Side-chain swaps in a minibinder against an Fe-S metabolism associated protein

The target is an Fe-S metabolism associated domain-containing protein from the Bacteroidota/Chlorobiota group.

Target sequence: MTSPADTLDSRQRAIAEEFAFLTDWMLRYEHLIEHAKTMPPLAPEARTDDRLVRGCQSKVWLHTWQEDASGETRFRVEADSEAQIVRGLASLLVRALDGLPPDVVSDADLWFLKETGLAEHLSPNRANGLDAMVRQIREAAA

Starting binder sequence: RRDIVLHPESDELRIQLVELLDVLLEVANEPDVLVRAVIGGRRVEVEHAPEGRITLRVDGRVVREVPAERLPTSEQREAGVFEVMRPLKAVLQ

The two are predicted to dock like this:
């Protein structure tokens, strides 16, 4: 009934709506940190060097894999970080993309990143980290 | 005691405050930490006392203090970071 592209769009709209009434950047950061708490942490043994995001100054682990079930392939992603803002950003990416077909993930237009206003208030380090996470996710889905 | 000096990368006050927020959240649950920075041309110090009190000083003057009794959990310590960041934002803007 609902296409995976429609699902991606619906998830992004829901995320953007949560930020819509938070006109102050500090309130947006408070919400982001709260959102990070909905993402379960990775077990210490799962935080391996090969899962570290390259080009991110803070340690961010991305664990990605693809699952085949009944002729359908789904992209899976889990994340963790010791930097709370980066962990929050990762939690939004996981919420938007986890479980979708790999081609939808690799081609995704992640418009919610602009609509939440978060991108405008990232330090250069955090902006580079976000870009690196997105790039690595797209590569894993390709 | 851990002594952290933040050198903001941005010239924009708003982004300097985000850089400080990021550091303070990183150490929110560490005891006995002092974070120092020049933000908006002002000397900013945030102290996490060993017993858990958080103190914000601007140019040597205490602007806000959150007593340890209000910060017993890690979630309350994180909220304490925002509690000192709000008056700092107001003083510098």
């Amino acid at each position: 009934m609902t296409s995976p592209a429609d699902t991606l769009d619906s998830r992004q709209r829901a995320i953007a709506e949560e930020f819509a009434f938070l006109t102050d950047w500090m309130l947006r950061y408070e919400h982001l940190i709260e959102h990070a708490k909905t993402m379960p942490p990775l077990a210490p043994e799962a935080r391996t060097d090969d899962r570290l995001v390259r080009g991110c100054q803070s340690k961010v682990w991305l664990h990605t894999w693809q699952e085949d079930a009944s002729g359908e392939t789904r992209f899976r992603v889990e994340a963790d970080s010791e930097a709370q803002i980066v962990r929050g950003l990762a939690s939004l990416l996981v919420r938007a993309l986890d479980g979708l077909p790999p081609d939808v993930v690799s081609d995704a237009d992640l418009w919610f990143l602009k609509e939440t206003g978060l991108a405008e208030h990232l330090s250069p380090n955090r902006a580079n980290g976000l870009d690196a996470m997105v790039r690595q996710i797209r590569e894993a889905a390709a | 005691r851990r002594d952290i000096v933040l050198h903001p990368e941005s010239d924009e006050l708003r982004i300097q405050l985000v850089e400080l927020l990021d550091v303070l959240l990183e150490v929110a649950n560490e005891p006995d930490v002092l974070v120092r920075a020049v933000i908006g041309g002002r000397r900013v110090e945030v102290e996490h006392a060993p017993e858990g009190r958080i103190t914000l000083r601007v140019d040597g003057r205490v602007v806000r203090e959150v007593p340890a009794e209000r910060l017993p959990t890690s979630e309350q310590r994180e909220a304490g970071v925002f509690e000192v960041m709000r008056p700092l934002k107001a003083v510098l803007q």

However plausible they look, the structures and binding effects here are computed, not measured.

Where does the binder mutant L25N stand against the starting design, our first incumbent? Far behind in predicted binding. L25, on the binder's first helix, lies against target I33, Q84 and I85, and asparagine keeps only Q84. New polar contacts from binder D22 and E26 apparently cannot replace the lost hydrophobic packing.

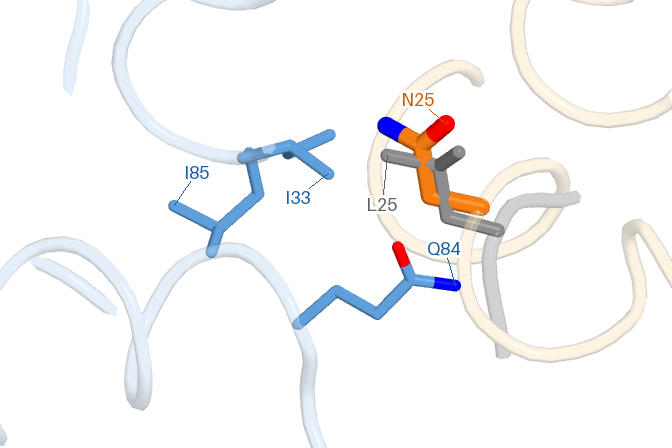
L25N beside target I33, Q84 and I85, with the old side chain gray, the new one orange and the target's residues blue. Throughout, dashed lines are the polar contacts of just the one model drawn; the text follows the consensus of the predictions, so the two can differ.

Can we make the swap R14W without losing binding? No, predicted binding drops. Tryptophan rests on target E120 and H121 but gives up arginine's hydrogen bond to the E120 backbone. Binder I15 also loses target H121, suggesting that the bulky ring disturbs this part of the first helix.

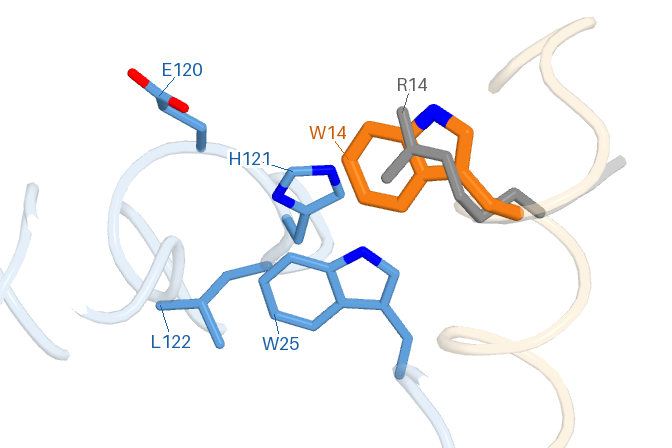
R14W with target W25, E120, H121 and L122.

How does E75D compare with the incumbent? It is predicted to bind better, and becomes the incumbent. On the binder's second helix, E75 only grazes target K37, whereas aspartate forms a salt bridge with it. The shorter side chain probably places the same charge more favorably.

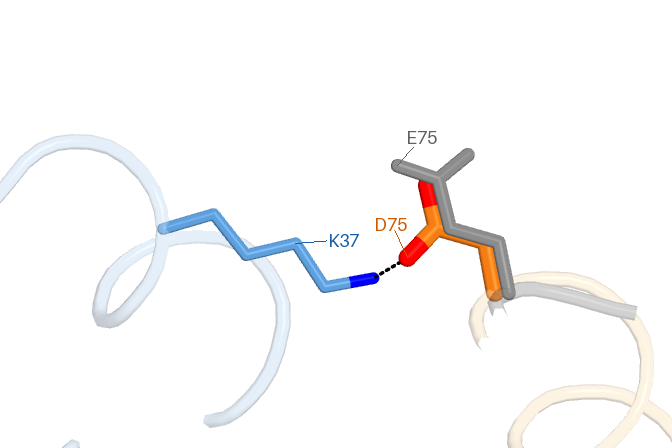
E75D with target K37.

Which way does binding move with R14I? Upward in the prediction, so I14 joins D75 in the incumbent. Isoleucine keeps the contact with target H121 and adds target W25. A compact hydrophobic group seems to suit these two rings, even though binder K89 loses its salt bridge to target D24.

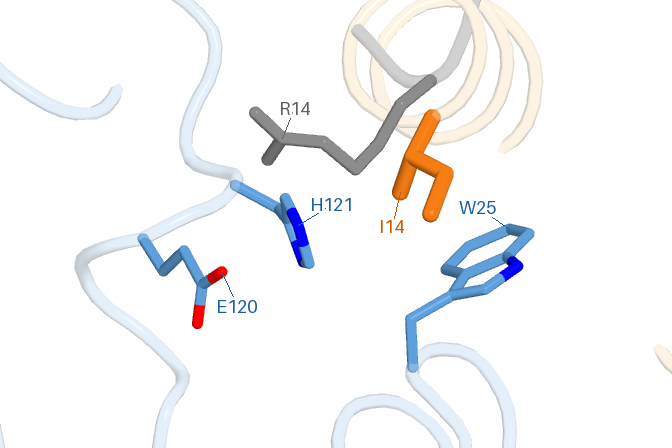
R14I near target W25, E120 and H121.

Where does I15H stand relative to the incumbent? Behind it in modelled binding. Like isoleucine, histidine leans on target H121, and it adds a hydrogen bond to the target's E120 backbone. The contacts alone do not explain the decline.

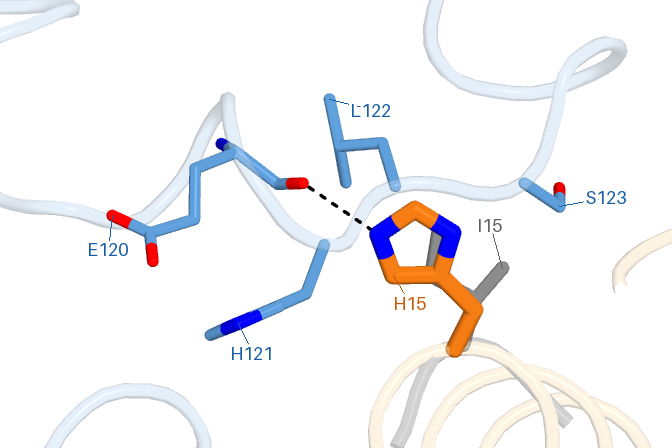
I15H alongside target E120, H121, L122 and S123.

Can we introduce E78A without giving up binding? Yes, binding is expected to hold steady, though the incumbent keeps E78. Alanine removes a salt bridge from the second helix to target K37 and only brushes target Q84. That bridge may be dispensable because binder D75 also pairs with the lysine.

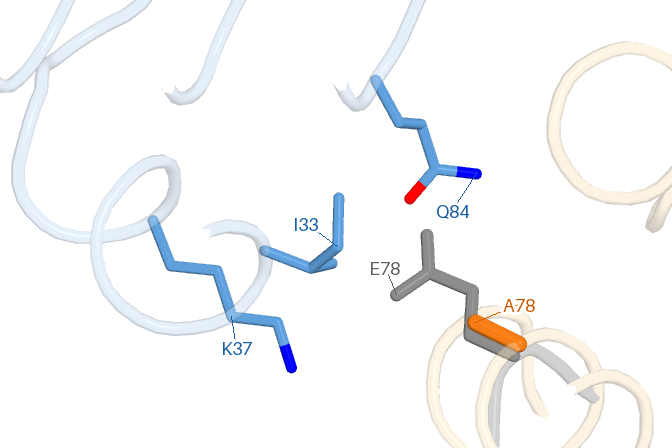
E78A with target I33, K37 and Q84.

How does D22K fare against the incumbent? It is predicted to bind far worse. D22, on the first helix, touches target I85 and forms a salt bridge with target R126. The mutant cannot be placed reliably, so its contacts are unknown, but repulsion between lysine and arginine is a likely cause.

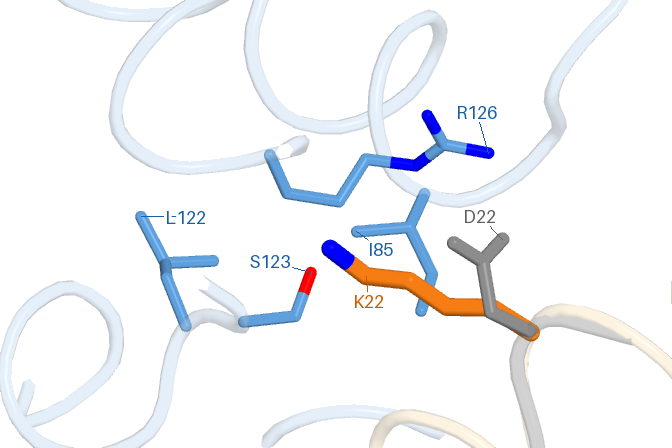
D22K laid onto the earlier design's pose, with target I85, L122, S123 and R126.

In which direction does D22Q take binding? Downward, by prediction. Glutamine still lies against target I85 and R126, but a hydrogen bond replaces the salt bridge. Together with the lysine mutant, this suggests that the negative charge itself matters.

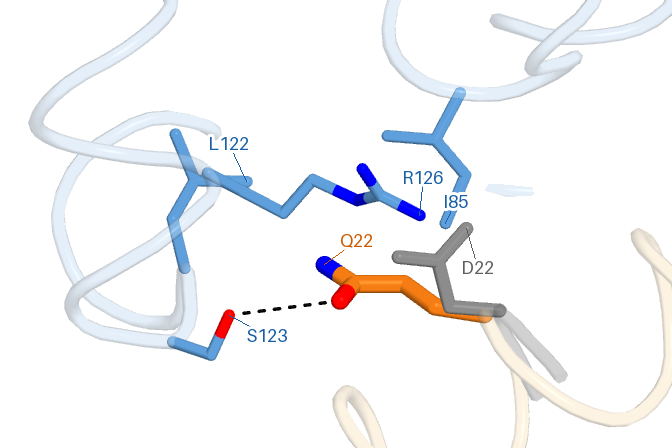
D22Q with target I85, L122, S123 and R126.

Where does I14S place relative to the incumbent? Far behind in computed binding. Serine loses target W25 and hardly reaches target H121, which binder I15 also lets go. With serine apparently too small and polar, and tryptophan too bulky, position 14 seems to favor a medium hydrophobic side chain.

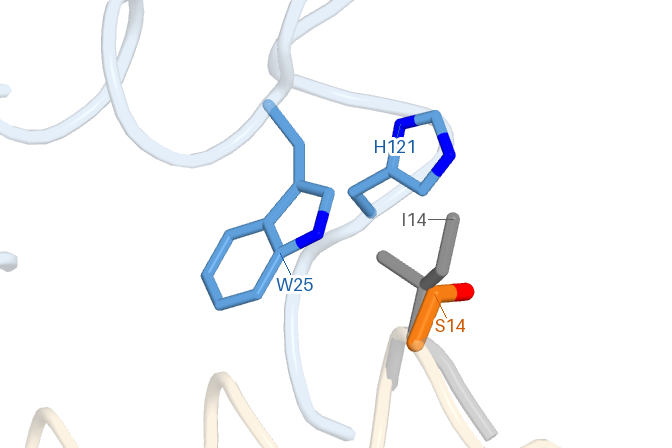
I14S beside target W25 and H121.

Can we use L25Q and keep binding intact? No, binding is expected to fall. Glutamine reaches target I33 and Q84 just as leucine does, so the partners do not explain the drop. A polar amide may simply be a poorer neighbor for that isoleucine.

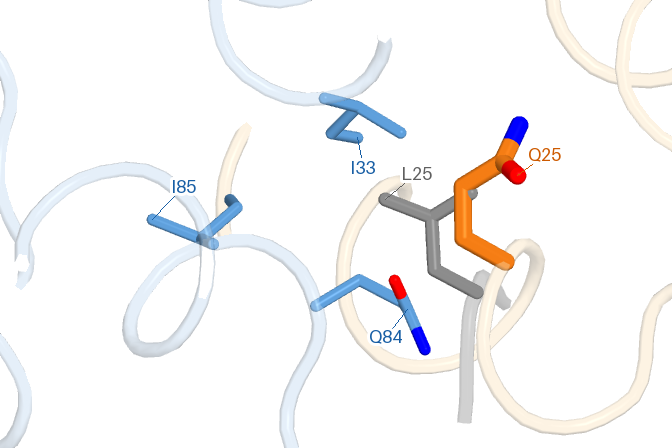
L25Q with target I33, Q84 and I85.

How does E78H measure up to the incumbent? It roughly matches it in predicted binding and is not carried forward. Histidine trades the salt bridge with target K37 for contact with target Q84, again suggesting that this position can do without its charge.

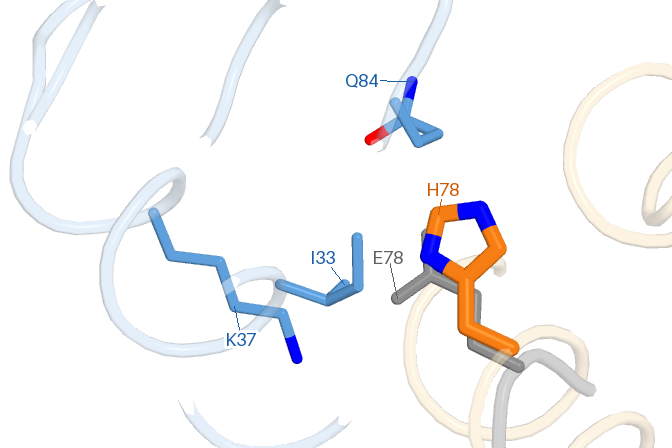
E78H near target I33, K37 and Q84.

Which way does L21F send binding? Sharply downward in the prediction. L21, on the first helix, sits against target Y29, and phenylalanine touches target W25 as well. The extra contact does not account for a loss, but the larger, rigid ring may fit poorly beside these aromatics.

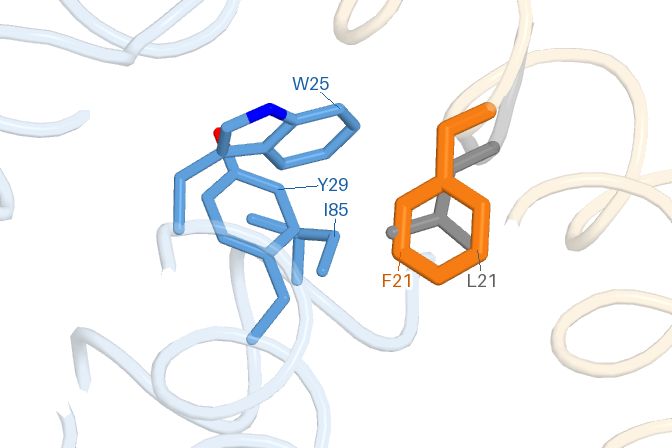
L21F with target W25, Y29 and I85.

Where does D75S stand against the incumbent? About level in modelled binding, so D75 stays. Serine replaces the salt bridge to target K37 with a hydrogen bond. Since aspartate beats glutamate and serine keeps pace, a short polar group may matter more here than charge.

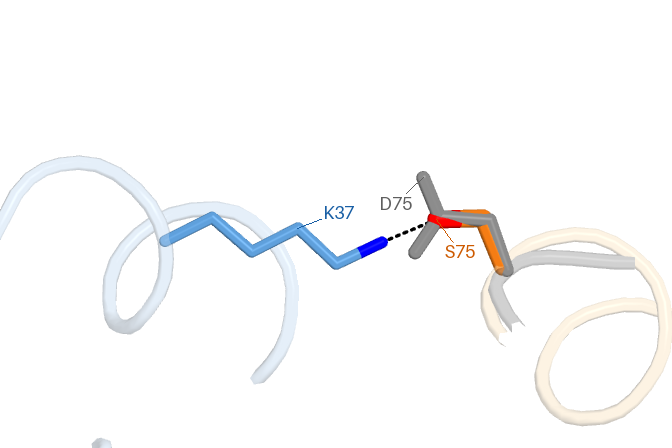
D75S beside target K37.

Can we make F82G at no cost to binding? No, predicted binding falls steeply. F82 reaches from the second helix across target M26, Y29, E30 and I33, while glycine scarcely meets M26 and E30. Removing the ring probably leaves a largely hydrophobic patch uncovered, and glycine may also loosen the helix.

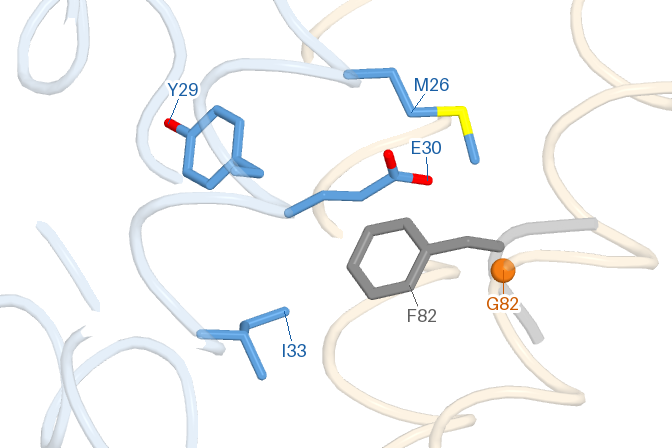
F82G with target M26, Y29, E30 and I33.

How does L25Y perform next to the incumbent? Its computed binding is much weaker. Tyrosine retains leucine's partners, target I33 and Q84, and binder V18 and E26 even gain contacts, so no missing partner explains the result. The three swaps at this position suggest that both leucine's size and its nonpolar character count.

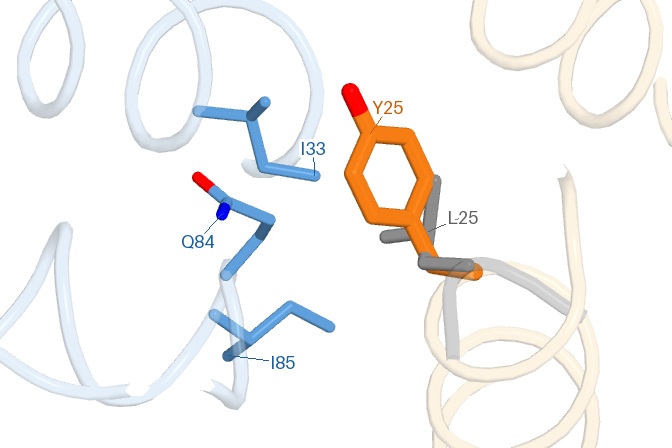
L25Y near target I33, Q84 and I85.

In which direction does binding move with L21Q? Far downward, as modelled. Leucine's packing against target Y29 gives way to glancing contacts with target W25, M26 and Y29. The binder shifts, its D22 leaving target I85 and its L25 leaving target Q84. With phenylalanine also faring badly, leucine's shape and hydrophobicity seem to seat this helix.

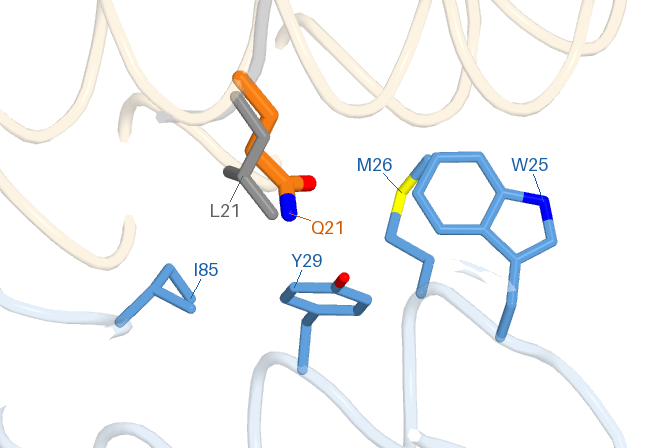
L21Q with target W25, M26, Y29 and I85.

Where does L17W land relative to the incumbent? Far behind in predicted binding. Tryptophan keeps leucine's contact with target W25 and adds target M26, and binder K89 now reaches both. However, binder V18, L21 and F82 lose target W25, Y29 and M26, respectively. The large ring probably displaces its neighbors from more useful packing.

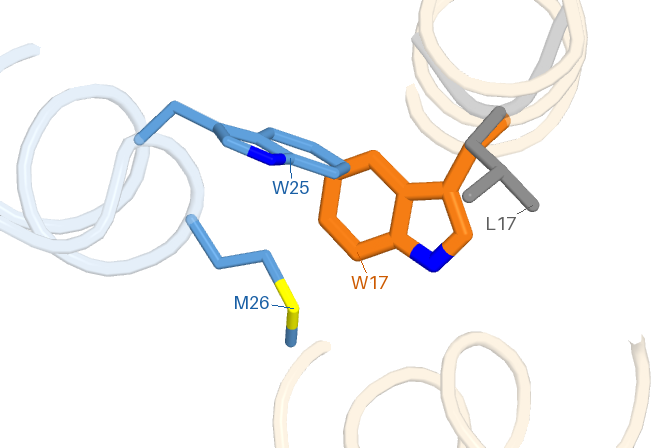
L17W beside target W25 and M26.

Can we introduce E26N without losing binding? Yes, binding is predicted to improve, and this mutant becomes the incumbent. E26, on the first helix, has no consistent partner, while asparagine hydrogen bonds to the backbone of target Q84. Binder loop residue E9 also gains a hydrogen bond to the backbone of target N125. The amide probably helps because it can donate a hydrogen bond, which charged glutamate cannot.

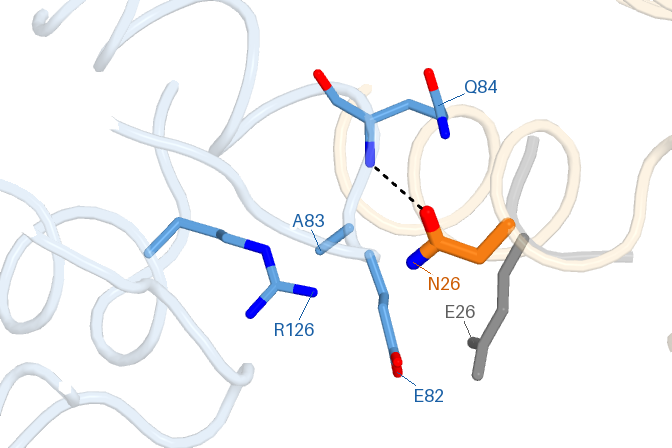
E26N with target E82, A83, Q84 and R126.

The best design overall carries R14I, E26N and E75D. It is predicted to bind far better than the start, and its interface is modelled with confidence.

Final binder sequence: RRDIVLHPESDELIIQLVELLDVLLNVANEPDVLVRAVIGGRRVEVEHAPEGRITLRVDGRVVREVPAERLPTSDQREAGVFEVMRPLKAVLQ

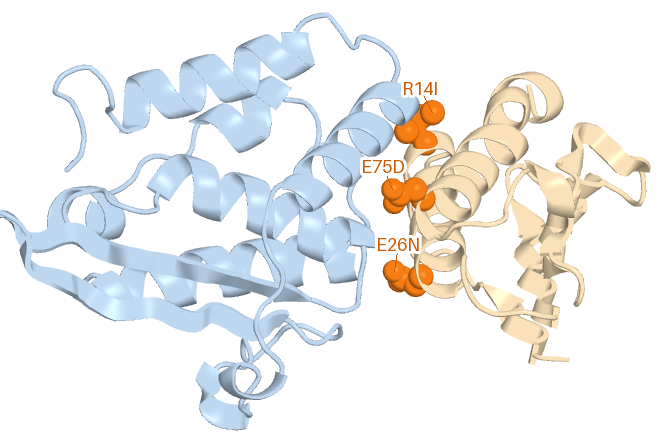
The whole final complex, with the target pale blue, the binder pale orange and the side chains that differ from the start as orange spheres.

Against this target, the predictions favor medium hydrophobic side chains along the binder's first helix: I14 and I15 by target H121, L17 on target W25, L21 on target Y29, and L25 by target I33 and Q84. From the second helix, they favor the broad ring of F82 over target M26, Y29, E30 and I33.

Around that core, they favor a negative charge at binder position 22 facing target R126, asparagine at 26 for the target's Q84 backbone, and a short polar residue at 75 for target K37. With D75 present, position 78 tolerates alanine or histidine. They disfavor aromatic rings in place of the first helix's leucines and isoleucines, polar swaps in the core, removal of the F82 ring, and neutralizing or reversing the charge at 22.